Reading mutations in a nanobody against enterobactin synthase component D

The target is enterobactin synthase component D from Gammaproteobacteria: MLETLFPDEVVFCKAEGWMWETPTLPEEEAFVEKAVSKRQREFRAGRHSSHQALHELLDTPLHSNGPIIVGDSRQPCWPEGVVGSISHSGDHCSAVVAHSRDMLSIGHDVEKNKAIAQNTYSIICTRNELNFININASAGIPLATIIFSAKESIHKTYSPINKHMLDFLDAEIELDITNKTFKAKILKPEPNPRYNIRVLNGKFAVDDGYIYTAICLRASDVF

The starting nanobody, numbered sequentially along its chain, is: QVQLVESGGGLVQAGGTLKLSCAASGSIVSIYLMAWYRQAPGKQRELVASIDDDDDIDYADSVKGRFTISKDNAENTLYLRMNSLKPEDTAVYYCKAEKSLFGIYYDYWGQGTQVTVSS

The two are predicted to dock like this:
Amino acid sequence: MLETLFPDEVVFCKAEGWMWETPTLPEEEAFVEKAVSKRQREFRAGRHSSHQALHELLDTPLHSNGPIIVGDSRQPCWPEGVVGSISHSGDHCSAVVAHSRDMLSIGHDVEKNKAIAQNTYSIICTRNELNFININASAGIPLATIIFSAKESIHKTYSPINKHMLDFLDAEIELDITNKTFKAKILKPEPNPRYNIRVLNGKFAVDDGYIYTAICLRASDVF
Amino acid sequence: QVQLVESGGGLVQAGGTLKLSCAASGSIVSIYLMAWYRQAPGKQRELVASIDDDDDIDYADSVKGRFTISKDNAENTLYLRMNSLKPEDTAVYYCKAEKSLFGIYYDYWGQGTQVTVSS
Repeated sequence: MLETLFPDEVVFCKAEGWMWETPTLPEEEAFVEKAVSKRQREFRAGRHSSHQALHELLDTPLHSNGPIIVGDSRQPCWPEGVVGSISHSGDHCSAVVAHSRDMLSIGHDVEKNKAIAQNTYSIICTRNELNFININASAGIPLATIIFSAKESIHKTYSPINKHMLDFLDAEIELDITNKTFKAKILKPEPNPRYNIRVLNGKFAVDDGYIYTAICLRASDVF
Repeated sequence: QVQLVESGGGLVQAGGTLKLSCAASGSIVSIYLMAWYRQAPGKQRELVASIDDDDDIDYADSVKGRFTISKDNAENTLYLRMNSLKPEDTAVYYCKAEKSLFGIYYDYWGQGTQVTVSS
């Protein structure tokens, strides 16, 4: 399901069962040595799936691209010439990577297919988004959760290239339920951005267990 | 930008019961795990119990069968019911929230509440 949201230039890897349990590279394990078991397992799944995706993308031996460390902003640090994203929720973990020559930025997000708590709606959703959710209450999918996931993907796409943290209300999502796409309007962009981005377009998918959002931003999409 | 406030600590005799509460406020979206930790004088802070966003619960071996963690999502409150208290349970008890937002992990701690178990 999620892999269908990405063009051929993007390498997708879903974590296999062993990836959750097996320690990763020592330099990576250091970041989670004191974490609870759940965080350790999620981190391992993310790093193993990332190394597998890099192996395929770069046609290099597994793990030969060095450790994927946690940067100063707690982001995964990809090898030179690579952009990527890691996401996990429940029993799902996946990594996506692409050459930076093919993709300016990638963001993706996986969430459980259930409604998020209603007391968080005003923190996450604009007035227009709340109206949309109410009007489409019979859609049979968790629209607020899809909007939340879309905003996670927007942040992951925008922040690395403009070095600016967007909050939930700094963007507004327009969902197309029929075509399973979304348009994001950036309401409060970085004042002096490296890339002048006011709109991001993405895709979403829903299955029995999860919802998925993805944005694949090409340099040609910015100009 | 998550605030955690513990309450319910105090002095109790061995064998007694206490119920700790931790009220969460602020930017609480994307909290995926809440936990109780404790720190006795001269010791390192240790995990007591945790509950995640799937309601999966983990307990330290030393408290299994005696302590019960729970949460109230409507009130954004974490609880720890402590039964059959022992002098070894004497510690400052801390609430922790773990948040994952935009792929970034954040940890938030309360200021703690003292539990003293007298023999």

All structures and outcomes here are computational predictions, not assay results.

We begin with four nanobody mutations: Asp53 to Tyr in CDR2, and Gly103 to Ala, Ile104 to Phe and Tyr105 to Ile in CDR3. The first two sites hardly touch the target, Ile104 rests on its Arg74, and Tyr105 contacts its Arg39, Arg74 and His88. How does this mutant look for binding?

Prediction: Very poor; binding deteriorates sharply. No reliable pose emerges, so there are no new contacts to explain the loss. The starting design remains the parent.

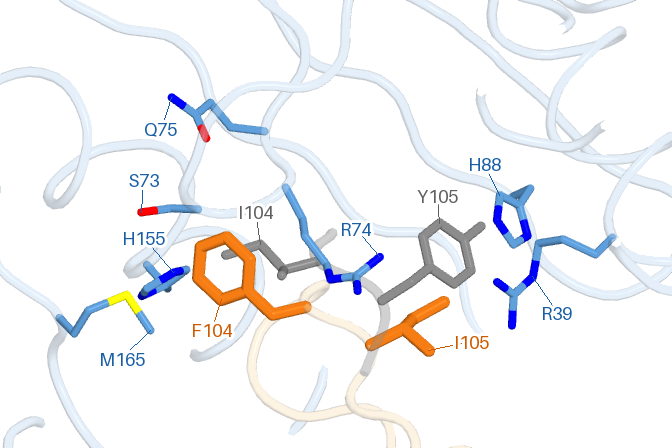
Ile104 to Phe and Tyr105 to Ile near target Arg39, Arg74 and His88, with old side chains gray, new ones orange and target residues blue. In every panel, a dashed line is a polar contact in that particular model; only those that persist from model to model count as bonds in the text.

Take Tyr32 to Glu in CDR1, Asp52 to Thr, Leu101 to Ile and Gly103 to Asp. Tyr32 and Gly103 make only glancing contacts, Asp52 pairs with the target's Lys38, and Leu101 touches its Phe168. How is the favourability of binding affected?

Prediction: It is essentially unaffected, and the parent stays. Thr52 loses the salt bridge, while Glu32 and Asp103 form bridges to target Lys38 and Lys156. Both also sit near target acids, so gains and costs may cancel.

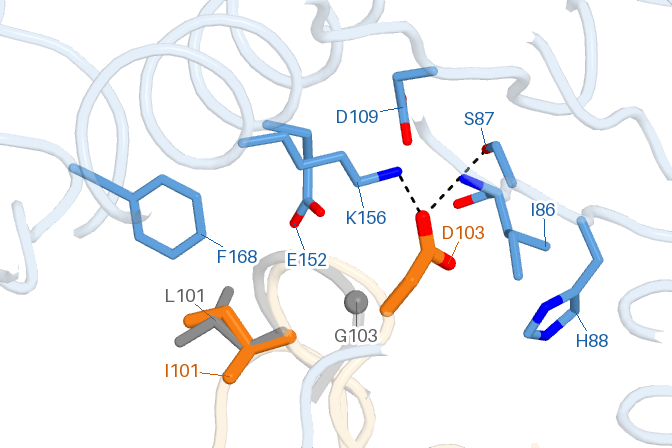
Gly103 to Asp and Leu101 to Ile, with target Asp109, Glu152, Lys156 and Phe168.

Consider Ser100 to Leu and Tyr106 to Trp in CDR3. The serine has no lasting contact, and the tyrosine just brushes the target's Met165. Is this mutant predicted to bind more strongly than the parent, or more weakly?

Prediction: More strongly, and it becomes the parent. Leu100 lies against target His88, and Trp106 against Arg74 and Met165. Larger greasy side chains probably cover more surface, though we cannot divide the credit.

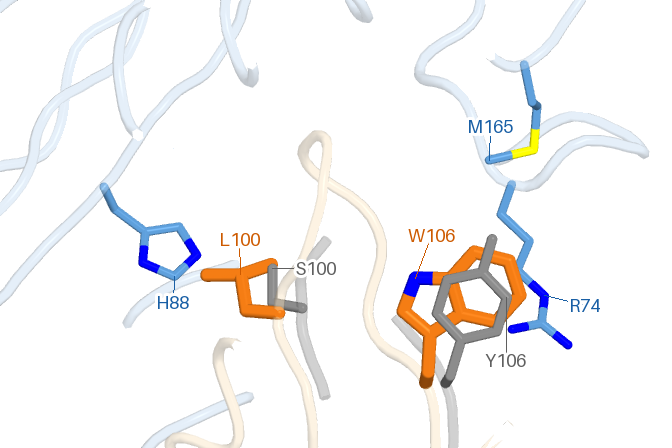
Tyr106 to Trp and Ser100 to Leu, with target Arg74, His88 and Met165.

Tyr32 now leans on the target's Lys38. Is binding impaired by Tyr32 to Arg?

Prediction: Not at all; it is enhanced, and this mutant becomes the parent. Arginine keeps the Lys38 contact and forms a salt bridge with target Glu42, which apparently outweighs having two positive charges close together.

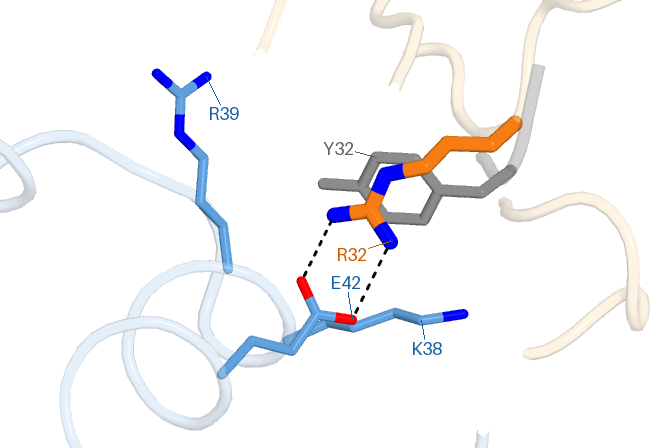
Tyr32 to Arg, with target Lys38, Arg39 and Glu42.

In CDR3, Asp107 forms a salt bridge with the target's Arg39. How does Asp107 to Ser look for binding?

Prediction: Poor; binding deteriorates, so we keep the parent. Serine holds no steady contact, and Arg32 shifts from target Glu42 to Glu111. Losing a countercharge for Arg39 is the likely cost.

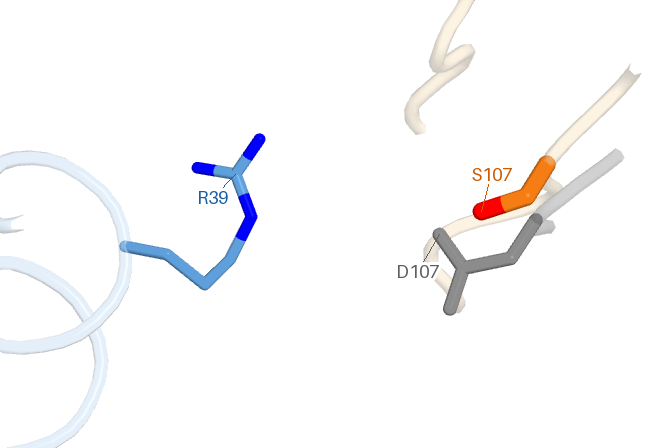
Asp107 to Ser, with target Arg39.

Now try Val29 to Ser, Asp54 to Lys, Phe102 to Met and Tyr105 to Trp. In order, the old residues contact the target's Thr120 and Ile123; Lys112; Glu152, His155 and Phe168; and Arg39, Glu42 and His88. What happens to the favourability of binding?

Prediction: It falls steeply, and the parent stays. The pose is too uncertain to read. Lys54 would replace a salt bridge with repulsion from target Lys112, but any of the four could be responsible.

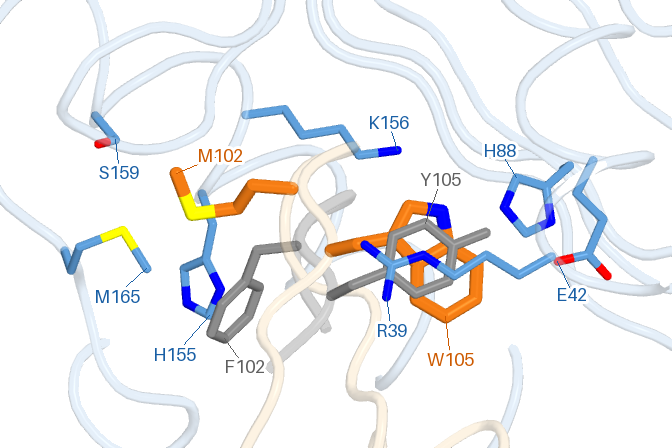
Phe102 to Met and Tyr105 to Trp, with target Arg39, Glu42, His88 and His155.

Suppose we combine Val29 to Ile, Arg32 to Tyr, Leu100 to Asp and Ile104 to Gly. These sites touch the target at Thr120 and Ile123, Lys38 and Glu42, His88, and Arg74, respectively. Should we expect a stronger binder or a weaker one?

Prediction: A weaker one, which we set aside. Ile29 reaches target Ile124 and Phe148, and Asp100 hydrogen-bonds to His88. However, Tyr32 gives up the Glu42 bridge and Gly104 scarcely reaches Arg74, losses that plausibly dominate.

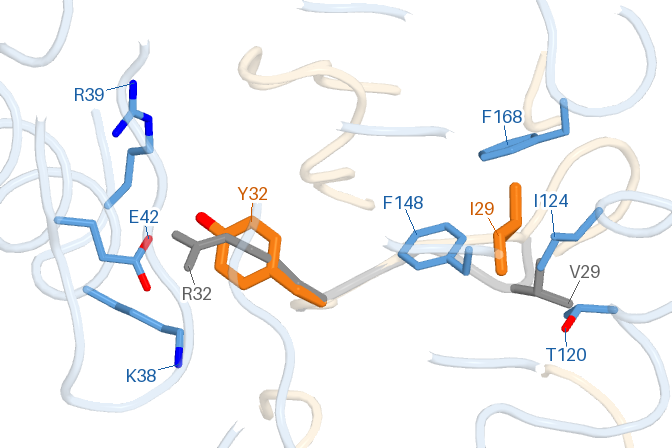
Val29 to Ile and Arg32 to Tyr, with the old binder overlaid on the new pose near target Lys38, Glu42, Thr120, Ile124 and Phe148.

Phe102 nestles against the target's Glu152, His155 and Phe168, and its backbone hydrogen-bonds to Glu152. Is binding impaired by Phe102 to Tyr?

Prediction: Yes, it is impaired, and the parent stays. Tyrosine gains target Met165 and a hydrogen bond to the Leu166 backbone but leaves Phe168. In this parent, the aromatic contact may be worth more.

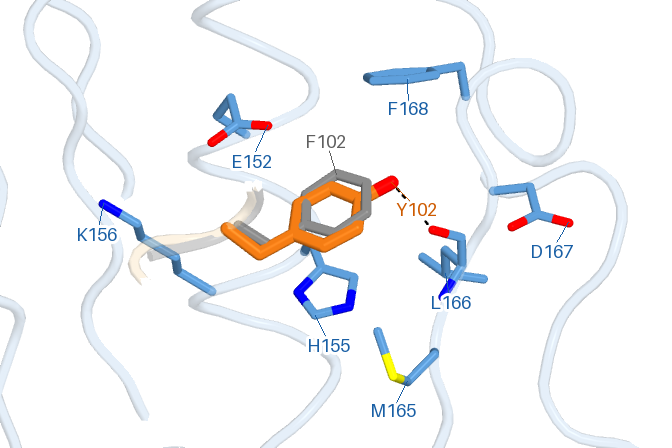
Phe102 to Tyr, with target Glu152, His155, Met165, Leu166 and Phe168.

Val29, in CDR1, sits on the target's Thr120 and Ile123. How does Val29 to Ile look by itself?

Prediction: Unremarkable, with binding about unchanged, so we keep valine. Isoleucine touches the same two residues, and its extra carbon seems to add little.

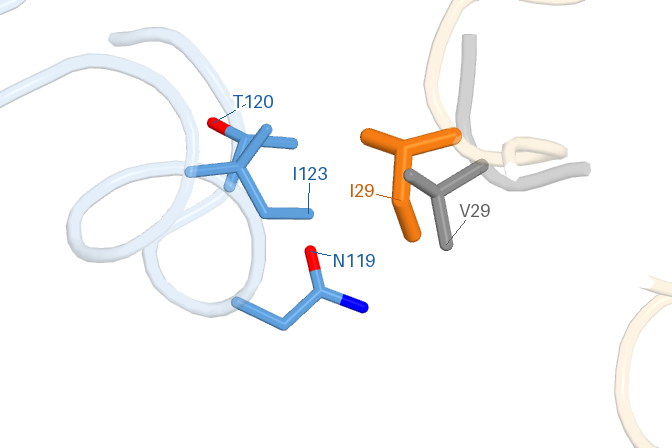
Val29 to Ile, with target Asn119, Thr120 and Ile123.

Take Arg32 to Tyr, Leu100 to Ser, Gly103 to Ser and Tyr105 to Leu. Arg32 pairs with the target's Glu42, Leu100 covers His88, Gly103 grazes Glu152 and Lys156, and Tyr105 hydrogen-bonds to Glu42 and His88. How does the favourability of binding respond?

Prediction: It drops a long way, and the parent stays. Ser103 adds hydrogen bonds, including one to target Lys156, but Ser100 loses contact and Leu105 has no hydroxyl to offer. Undoing earlier gains while removing that tyrosine probably costs too much.

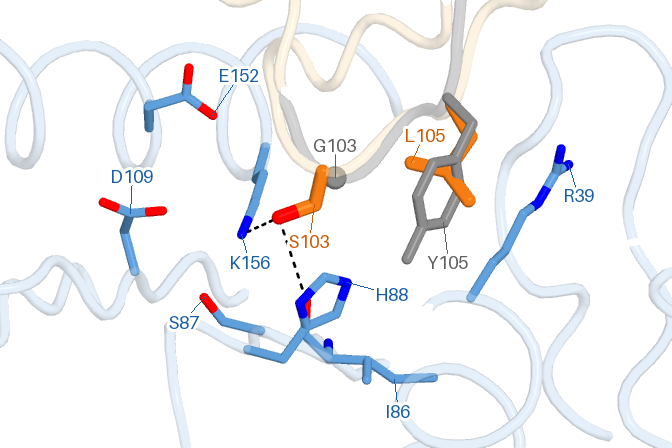
Tyr105 to Leu and Gly103 to Ser, with target Arg39, Ile86, His88, Glu152 and Lys156.

Tyr105 lies along the target's Arg39 while bonding to Glu42 and His88. Does Tyr105 to Asp alone give a stronger predicted binder or a weaker one?

Prediction: A much weaker one, which we discard. Aspartate still touches Arg39, and its backbone bonds to target Arg74, but both original hydrogen bonds vanish. The site appears to need tyrosine's reach and hydroxyl.

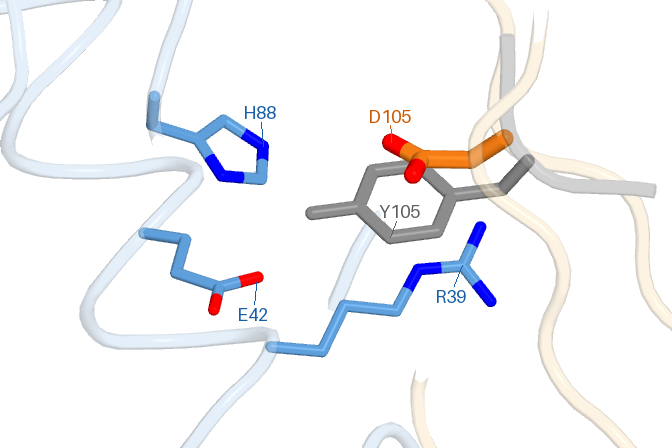
Tyr105 to Asp, with target Arg39, Glu42 and His88.

Consider Arg32 to Glu, Leu33 to Met, Glu98 to Asp and Asp107 to Leu. Arg32 pairs with the target's Glu42, Leu33 touches Val36, and both acids pair with Arg39. Is binding impaired?

Prediction: Yes, and the parent stays. Met33 adds contact with target Lys38, but Glu32 faces a like charge in Glu42, and neither Asp98 nor Leu107 holds Arg39. Three lost salt bridges are a likely explanation.

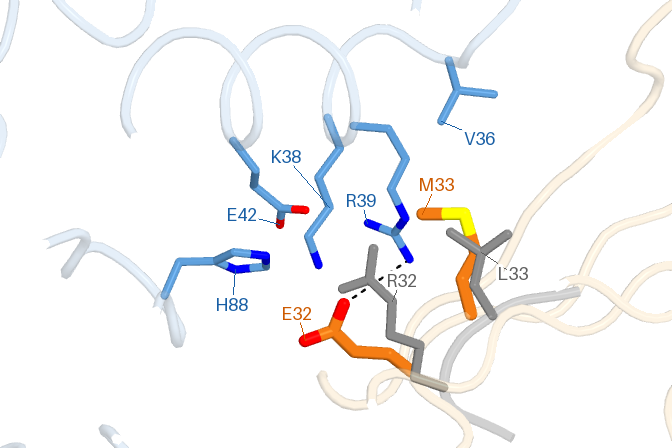
Arg32 to Glu and Leu33 to Met, with target Val36, Lys38 and Glu42.

Leu100 rests against the target's His88. How does Leu100 to Asn look for binding?

Prediction: Poor; binding deteriorates, so leucine stays. Asparagine hydrogen-bonds to His88, while the nanobody's Trp106 loses target Arg74. A polar bond seems a poor substitute for nonpolar packing here.

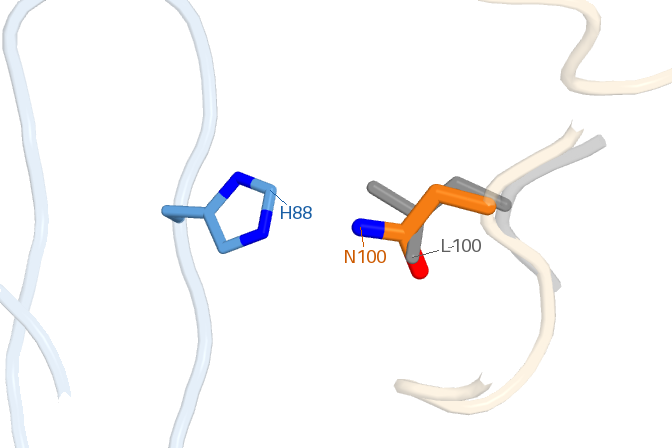
Leu100 to Asn, with target His88.

Now combine Val29 to Ile, Asp54 to Trp, Lys99 to Gln and Phe102 to Tyr. Val29 touches the target's Thr120 and Ile123, Asp54 pairs with Lys112, Lys99 has no regular partner, and Phe102 meets Glu152, His155 and Phe168. How is the favourability of binding affected?

Prediction: It goes up, and this mutant becomes the parent. Trp54 spreads over target Gly90, Lys112 and Tyr210, Ile29 adds Ile124 and Phe148, and Tyr102 gains Met165 while keeping Phe168. Gln99 makes no steady contact, and Arg32 switches to target Glu111. Since neither Ile29 nor Tyr102 helps alone, Trp54 is a plausible contributor, but the mutations may depend on one another.

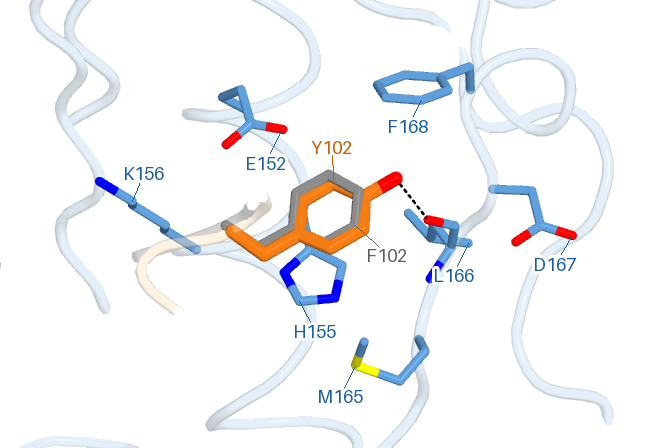
Phe102 to Tyr, with target Glu152, His155, Met165 and Phe168.

Leu101 now contacts the target's Phe148. Is Leu101 to Tyr expected to bind more strongly or more weakly?

Prediction: Neither; it binds about equivalently, and the parent stays. Tyr101 reaches both Phe148 and Phe168 on the target, but Ile29 loses Thr120 and Ile124, perhaps offsetting the gain.

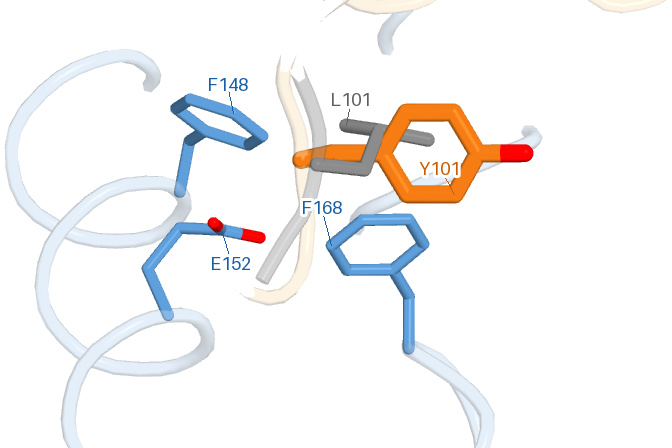
Leu101 to Tyr, with target Phe148, Glu152 and Phe168.

The best design carries Val29 to Ile, Tyr32 to Arg, Asp54 to Trp, Lys99 to Gln, Ser100 to Leu, Phe102 to Tyr and Tyr106 to Trp. Its interface is confidently modelled, and its predicted binding is far better than the starting design's.

Its sequence is: QVQLVESGGGLVQAGGTLKLSCAASGSIISIRLMAWYRQAPGKQRELVASIDDWDDIDYADSVKGRFTISKDNAENTLYLRMNSLKPEDTAVYYCKAEQLLYGIYWDYWGQGTQVTVSS

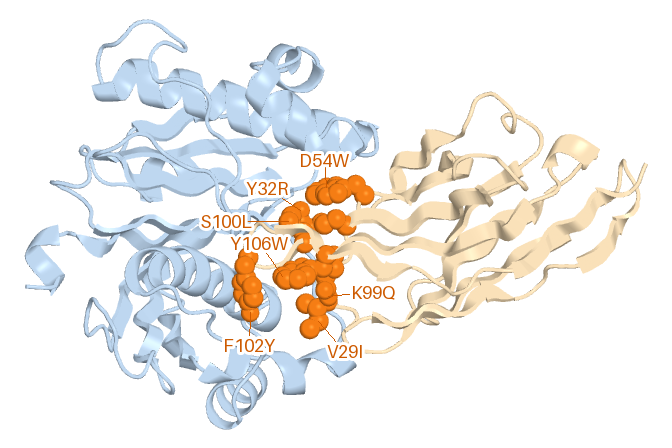
The final complex, with the target pale blue, the nanobody pale orange and side chains that differ from the start as orange spheres.

So what does this target want? The predictions favor tyrosine at nanobody position 105, among target Arg39, Glu42 and His88; every mutant replacing it fares far worse. They favor acids at 98 and 107 for target Arg39, and arginine at 32 within reach of Glu42 or Glu111.

They also favor nonpolar or aromatic side chains at 29, 101 and 102, against the target surface around Ile124, Phe148, His155 and Phe168. Trp54 near target Tyr210 belongs to a successful combination, as do Leu100 and Trp106, although that pair shows no steady contact in the final model.

The predictions argue against polar replacements for Leu100, against stripping away Arg39's acidic partners, and against assuming that an added hydrogen bond repays lost packing.